Mutating a nanobody against a Streptomyces acyl carrier protein

The site on this Streptomyces acyl carrier protein posed a problem of mixed chemistry. Its helices carried glutamate and aspartate, which are costly to take out of water, right beside alanine, leucine and threonine. A binder, here a 112-residue nanobody, had to accommodate both kinds of surface at once.

Target sequence: MATTASHLIEILSHKFDLGDHITPTTPFTDLDLDSLVLVELAVILSRTYGVPVDESELAEAGTVDEVVALLATKRTAAA

Starting nanobody: EVQLVESGGGLVQAGGSLRLSCVASGITVSTNVLAWYRQPPGNERDWVATILSGGALYADSVKGRFTVSRDNAKNTLYLQMNSLEPEDTATYYCWDPTTEIWGQGTLVTVSS

Backbone model:
């Protein structure tokens, strides 16, 4: 879970260039997450974690911790 | 320690409504991701809904019929189930993905 959170922070900070001080609890409202970023992030997470997630679902998550929890619910449902 | 206690299950006719409750202790419902699952008799546990800070997500089979909400004063998660169908018959569970704690479940039986 912490490793998943760190990976997601790396993606947001570096691939999407959204800031250098993102933490697992940083509100996404402090980041300029537009719909295109969410679509790309959904593709990345779906491929990386092997679960179906889309941009509308990511839009409901408010922090990295919530995205990690969302992925956990997807993995439990898939098993 | 984290505890989740579900209640509100029962027997209801098809087309009817029920509201389930999940009372939490050890975690704060307003700031945590929580999920509803259900296990139909003789089947595997299925995802129903997840509540996030921006809103809730629903399985396709329940979209438009089920609504998740929070009562922060009571530290309680609700599942409002409308237009119930016999296929909704299951034991419903509240789940915390962070602690991996499940509640004990509450049985919902929808009769035709």

All structures and outcomes described here were computed, and none was measured. Numbering is sequential along each chain and follows no antibody convention.

In the starting model, the nanobody's second binding loop, CDR2, lay against target Glu57, Glu60 and Glu66. CDR1 reached target Glu66 and Ala69, while CDR3 and framework Tyr37 covered the target from Ala69 to Thr76. This sequence was the first running best.

Design 1 changed glycine 55 to leucine in CDR2, where the glycine backbone had hydrogen-bonded to target Glu60. The variant showed reduced predicted binding and was set aside. It could not be placed reliably on the target, perhaps because this turn needed glycine's small size or backbone freedom.

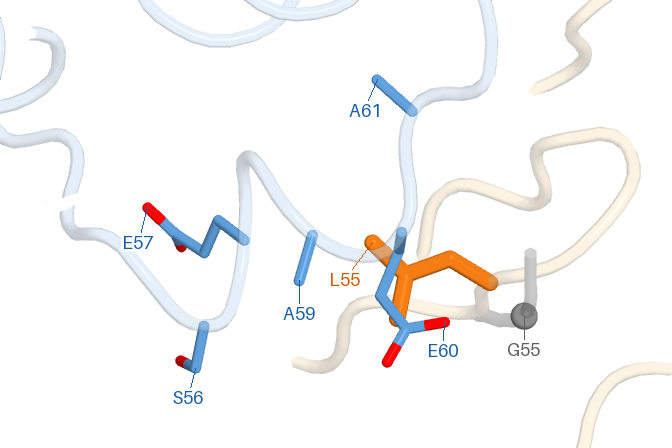
Glycine 55 to leucine, overlaid on the earlier pose near target Glu60, with the old residue gray, the new one orange and target residues blue. Dashes in these pictures mark polar contacts in a single prediction; the text follows the consensus of the predictions, so the two can differ.

Design 2 changed glycine 54 to tyrosine in CDR2 and proline 97 to tyrosine in CDR3. Gly54 had shared a backbone hydrogen bond with target Glu60, and Pro97 had rested on target Ala69 and Thr73. In this mutant, predicted binding was diminished, and the start remained the running best. No dependable pose emerged, and either ring might have been too bulky.

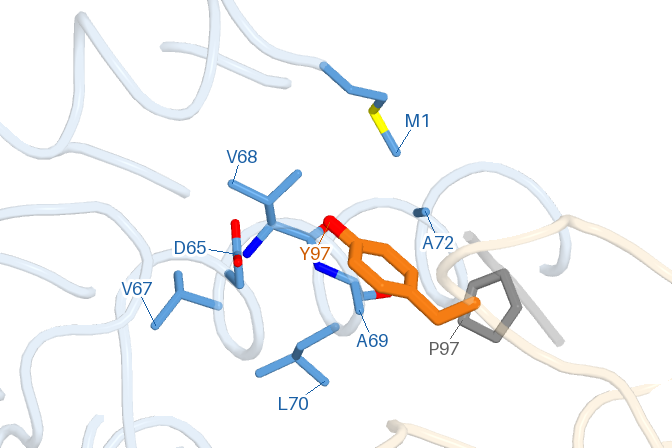
Proline 97 to tyrosine, overlaid on the earlier pose near target Asp65, Ala69 and Ala72.

Design 3 changed threonine 50 to leucine in CDR2, where the threonine had only grazed target Thr73. The variant was a keeper, predicted to bind better. Leu50 packed against target Leu70 and Thr73, and binder Leu52 gained contact with target Glu66, although binder Trp95 left target Thr73. The longer nonpolar side chain probably filled a gap in this pose.

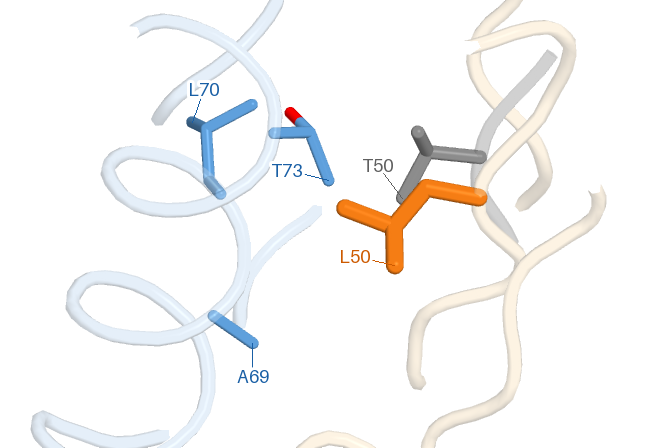
Threonine 50 to leucine beside target Ala69, Leu70 and Thr73.

Design 4 changed valine 33 to arginine in CDR1, leucine 50 back to threonine, and proline 97 to leucine. On the target, the valine had touched Glu66 and Ala69, the leucine Leu70 and Thr73, and the proline Ala69. The variant showed greatly reduced predicted binding and was discarded. With three mutations and no trustworthy pose, the cause could not be assigned.

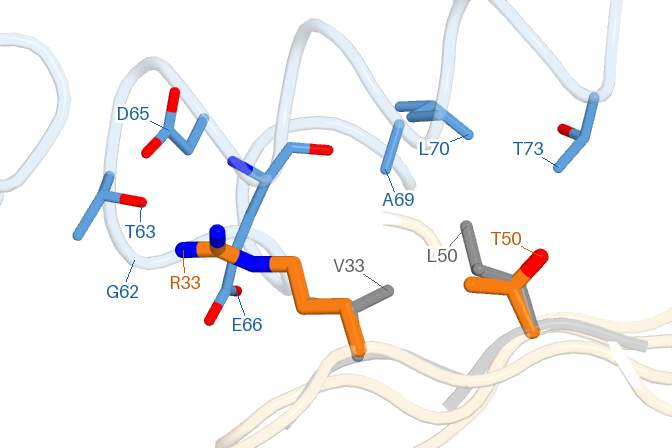
Valine 33 to arginine and leucine 50 to threonine, overlaid on the earlier pose near target Asp65, Glu66, Leu70 and Thr73.

Design 5 changed valine 33 to arginine, proline 97 to leucine and, in CDR2, leucine 57 to valine. Leu57 had lain against target Glu57 and Glu60, while Val33 and Pro97 had met the target around Ala69. Predicted binding was enhanced, and this mutant became the running best.

The pose shifted. Arg33 formed salt bridges with target Asp65 and Glu66, Val57 added contact with target Leu70, and Leu97 stayed on target Ala69. Binder Tyr37 gained a hydrogen bond to the backbone of target Thr73, while binder Gly54 and Gly55 lost theirs to target Glu60. Charge pairing plausibly helped, but design 4 had also carried Arg33 and Leu97, so the outcome depended on position 50, position 57 or both.

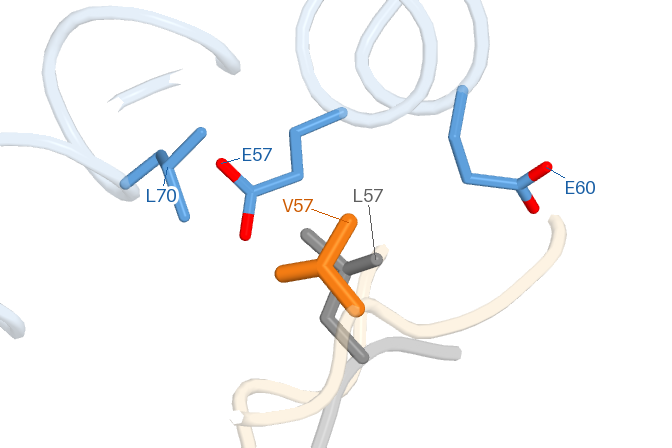
Leucine 57 to valine beside target Glu57, Glu60 and Leu70.

Design 6 changed leucine 52 to tyrosine, glycine 54 to asparagine and valine 57 to asparagine, all in CDR2. Leu52 had touched target Glu60 and Glu66, Gly54 had skimmed target Glu60, and Val57 had covered target Glu57, Glu60 and Leu70. The variant was dropped, predicted to bind far worse. Its placement was uncertain, though trading aliphatic side chains for more polar ones may have spoiled the packing.

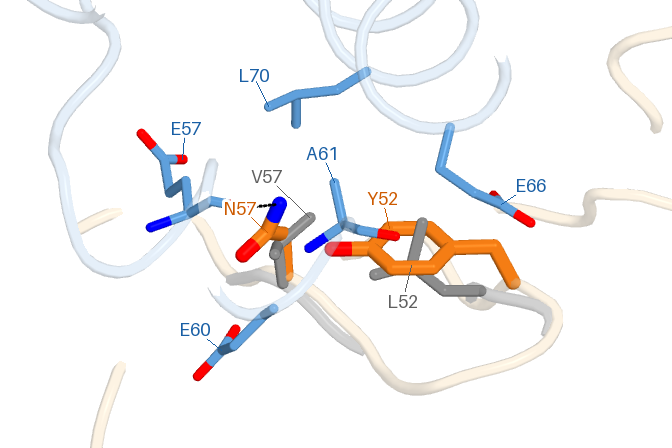
Leucine 52 to tyrosine and valine 57 to asparagine near target Glu57, Glu60, Glu66 and Leu70.

Design 7 changed leucine 50 to arginine, glycine 55 to glutamate and leucine 97 to aspartate. Leu50 had covered target Ala69, Leu70 and Thr73, Gly55 had brushed target Glu60, and Leu97 had met target Ala69. The variant showed sharply reduced predicted binding and was not kept. No reliable complex formed in the model. Charges on nonpolar surface, or an acid beside target Glu60, could each have contributed.

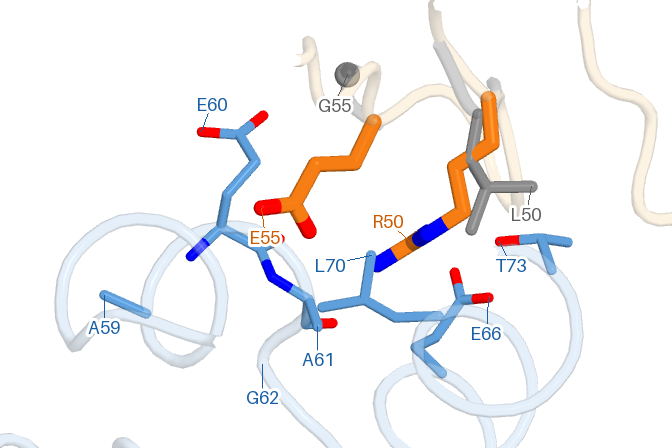
Leucine 50 to arginine and glycine 55 to glutamate, overlaid on the earlier pose near target Glu60, Leu70 and Thr73.

Design 8 changed serine 53 to arginine and alanine 56 to arginine in CDR2. Ser53 had hydrogen-bonded to target Glu66 through both backbone and side chain, and Ala56 had scarcely reached target Glu60. Modelled binding was enhanced, and both mutations were carried forward.

Arg53 kept only the backbone bond, the Arg56 backbone bonded to target Glu60, and the binder's Gly54 backbone bonded to target Glu66. Some packing was lost, including binder Ala35 on target Thr73. Neither arginine formed a salt bridge, so the gain may have come from a reseated loop and general attraction to an acidic surface.

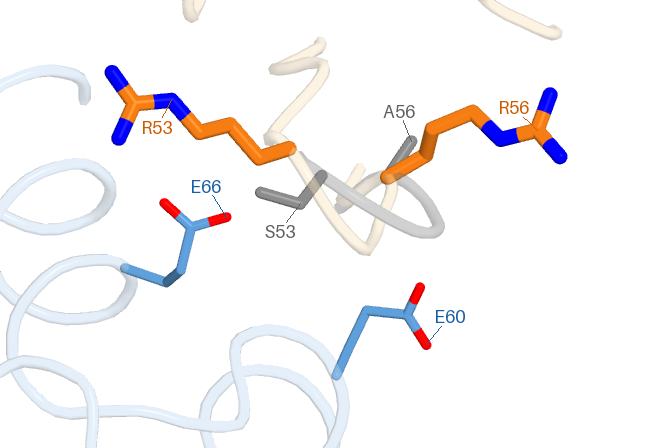
Serine 53 to arginine and alanine 56 to arginine beside target Glu60 and Glu66.

Design 9 changed leucine 50 to threonine, leucine 52 to glycine and arginine 53 to proline. Leu50 had touched target Leu70 and Thr73, Leu52 had touched target Ala61 and Glu66, and the Arg53 backbone had bonded to that glutamate. The variant was dropped, with much weaker binding expected. It had no credible pose. Glycine removed a packing side chain and proline a backbone hydrogen-bond donor, but neither effect was isolated.

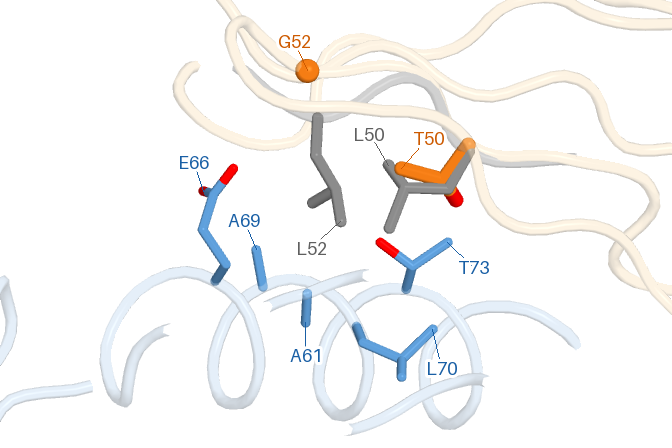
Leucine 50 to threonine and leucine 52 to glycine, overlaid on the earlier pose near target Ala61, Glu66, Leu70 and Thr73.

Design 10 changed leucine 52 to glutamate, at the contact with target Ala61 and Glu66. The variant showed greatly reduced computed binding, so leucine stayed. The pose was unresolved, but a carboxylate there would probably have repelled target Glu66 and given up nonpolar packing.

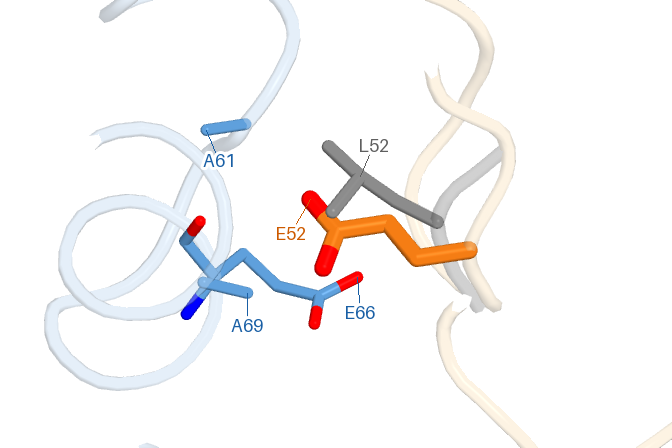
Leucine 52 to glutamate, overlaid on the earlier pose near target Ala61, Glu66 and Ala69.

Design 11 changed glycine 55 to serine, where the glycine had lightly touched target Glu60. Predicted binding was severely diminished, and the mutant was discarded. Ser55 hydrogen-bonded to the backbone of target Glu60, and binder Lys63 formed a salt bridge with that residue. However, the backbone bonds from binder Gly54 and Arg56 to target Glu66 and Glu60 disappeared. Even a small side chain seemed to disturb the turn by more than the new contacts repaid.

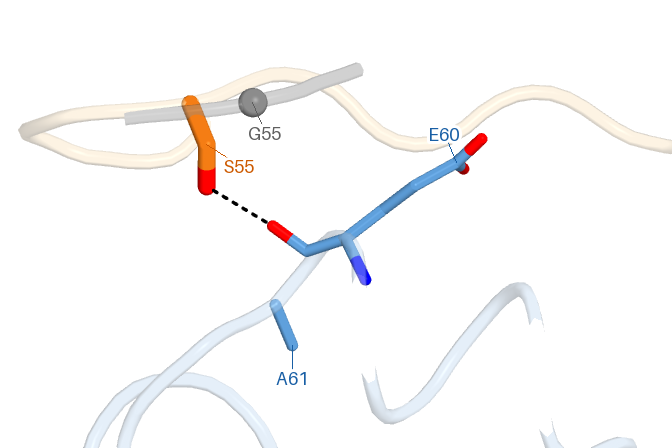
Glycine 55 to serine beside target Glu60 and Ala61.

Design 12 changed arginine 33 to valine, glycine 54 to asparagine and glycine 55 to aspartate. Arg33 had paired with target Asp65 and Glu66, Gly54 had bonded to target Glu66, and Gly55 had grazed target Glu60. The variant was dropped, predicted to bind far worse. It could not be positioned with confidence, and losing either the salt bridges or Gly55 was a plausible cause.

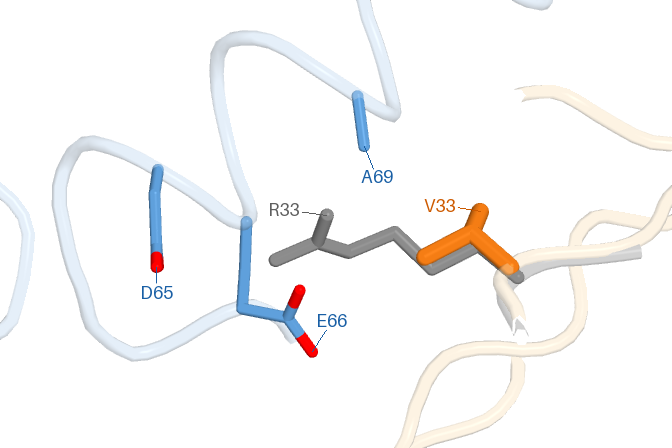
Arginine 33 to valine, overlaid on the earlier pose near target Asp65, Glu66 and Ala69.

Design 13 changed arginine 33 to lysine, at the salt bridges with target Asp65 and Glu66, and leucine 50 to arginine, at the contact with target Leu70 and Thr73. The variant showed much reduced predicted binding and was set aside. No dependable pose emerged. Because lysine preserved the charge, suspicion fell on the long, charged Arg50, also present in design 7, although lysine's shorter reach could have mattered.

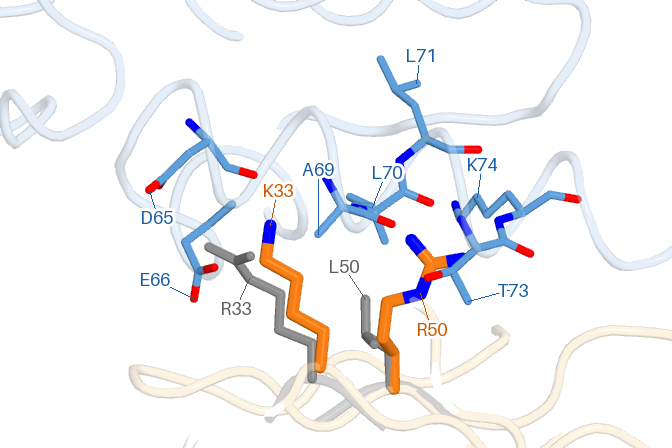
Leucine 50 to arginine and arginine 33 to lysine, overlaid on the earlier pose near target Asp65, Glu66, Leu70 and Thr73.

Design 14 changed glycine 54 to aspartate, where the backbone had bonded to target Glu66. Predicted binding was roughly preserved, and the running best kept its glycine. Asp54 lost the bond and made only marginal contact with target Glu60 and Glu66. The contacts did not explain why an added acid cost so little.

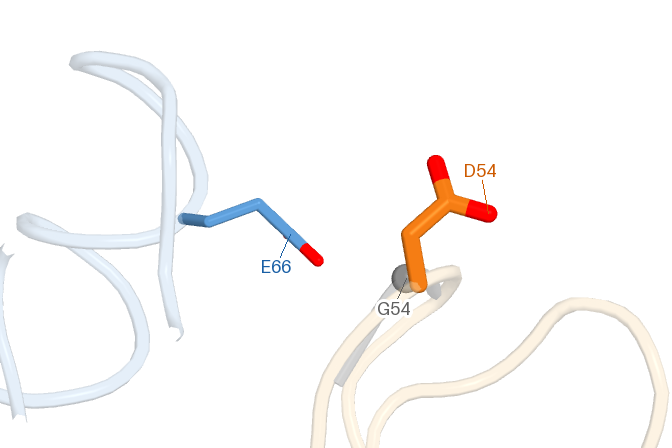
Glycine 54 to aspartate near target Glu66.

Design 15 changed leucine 50 to asparagine, at the contact with target Leu70 and Thr73. The variant was dropped, modelled as binding far worse. Its pose was unreliable. Asparagine is close to leucine in size, which suggested that its polar amide suited this patch poorly.

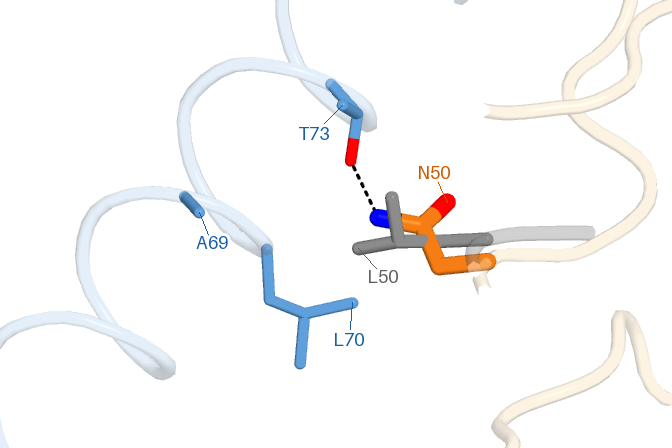
Leucine 50 to asparagine near target Ala69, Leu70 and Thr73.

Design 16 changed leucine 52 to tyrosine alone, at the contact with target Ala61 and Glu66. The variant showed greatly reduced predicted binding and was not kept. It found no convincing pose, possibly because the rigid ring did not fit the leucine's space. This mutation might therefore have been enough to sink design 6.

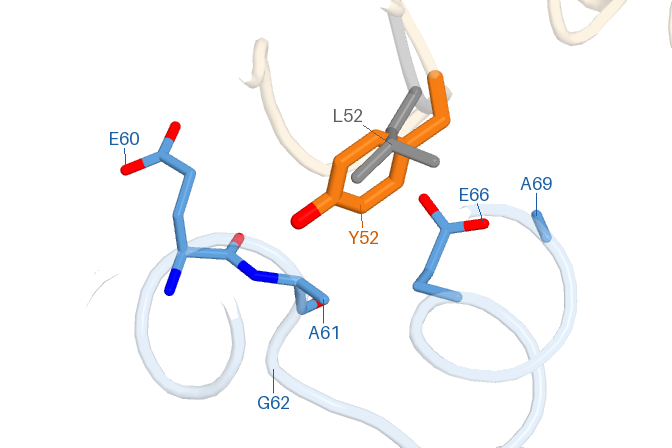
Leucine 52 to tyrosine, overlaid on the earlier pose near target Glu60, Ala61 and Glu66.

Design 17 changed leucine 50 to threonine alone, where the leucine had rested on target Leu70 and Thr73. Predicted binding was enhanced, and the mutant became the running best. Thr50 kept both contacts and added a hydrogen bond to target Thr73. Binder Ala35 regained that threonine as binder Tyr37 and Trp47 stopped packing against it, and binder Leu52 reached target Ala69.

This reversed design 3. The intervening shift in pose had probably brought the shorter side chain within reach, letting it both pack and hydrogen-bond. The losses in designs 4 and 9 thus could not be blamed on threonine regardless of its neighbours.

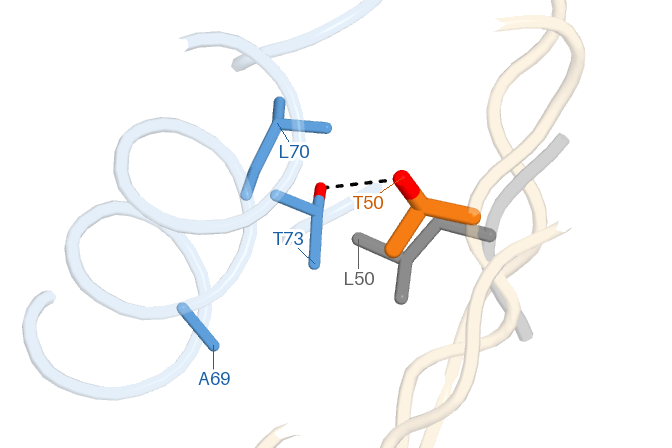
Leucine 50 to threonine beside target Ala69, Leu70 and Thr73.

Design 17 was the best overall, with a confidently modelled interface and far better predicted binding than the start. It differed from the start at Arg33, Arg53, Arg56, Val57 and Leu97.

Final nanobody: EVQLVESGGGLVQAGGSLRLSCVASGITVSTNRLAWYRQPPGNERDWVATILRGGRVYADSVKGRFTVSRDNAKNTLYLQMNSLEPEDTATYYCWDLTTEIWGQGTLVTVSS

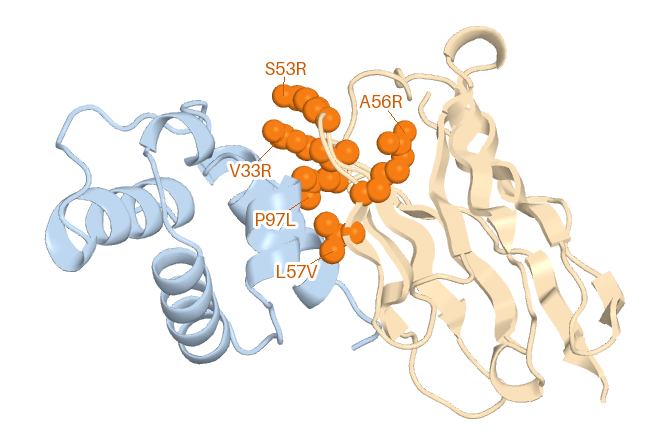
The final complex, with the target pale blue, the binder pale orange and side chains that differ from the start as orange spheres.

Against the target's acids, the predictions favored arginine at binder position 33, paired with target Asp65 and Glu66, and a CDR2 backbone hydrogen-bonded to target Glu60 and Glu66. Arginines at binder positions 53 and 56 were favored as a pair. For packing, the predictions favored aliphatic side chains at binder positions 52, 57 and 97, although Val57 and Leu97 were never tested apart from Arg33. Binder position 50 needed to pack on target Leu70 and Thr73, with leucine preferred in the early pose and threonine in the later one. The binder's aromatic Tyr37, Trp47, Trp95 and Trp102 covered the target from Thr73 to Ala77 and were never varied.

On the binder, the predictions argued against replacing Gly55, against glutamate or tyrosine at position 52, and against asparagine or, less certainly, arginine at position 50. Position 54 tolerated aspartate without gain. Overall they favored positive charge near the target's acids, compact packing on its nonpolar patch and glycine at position 55 of the CDR2 turn.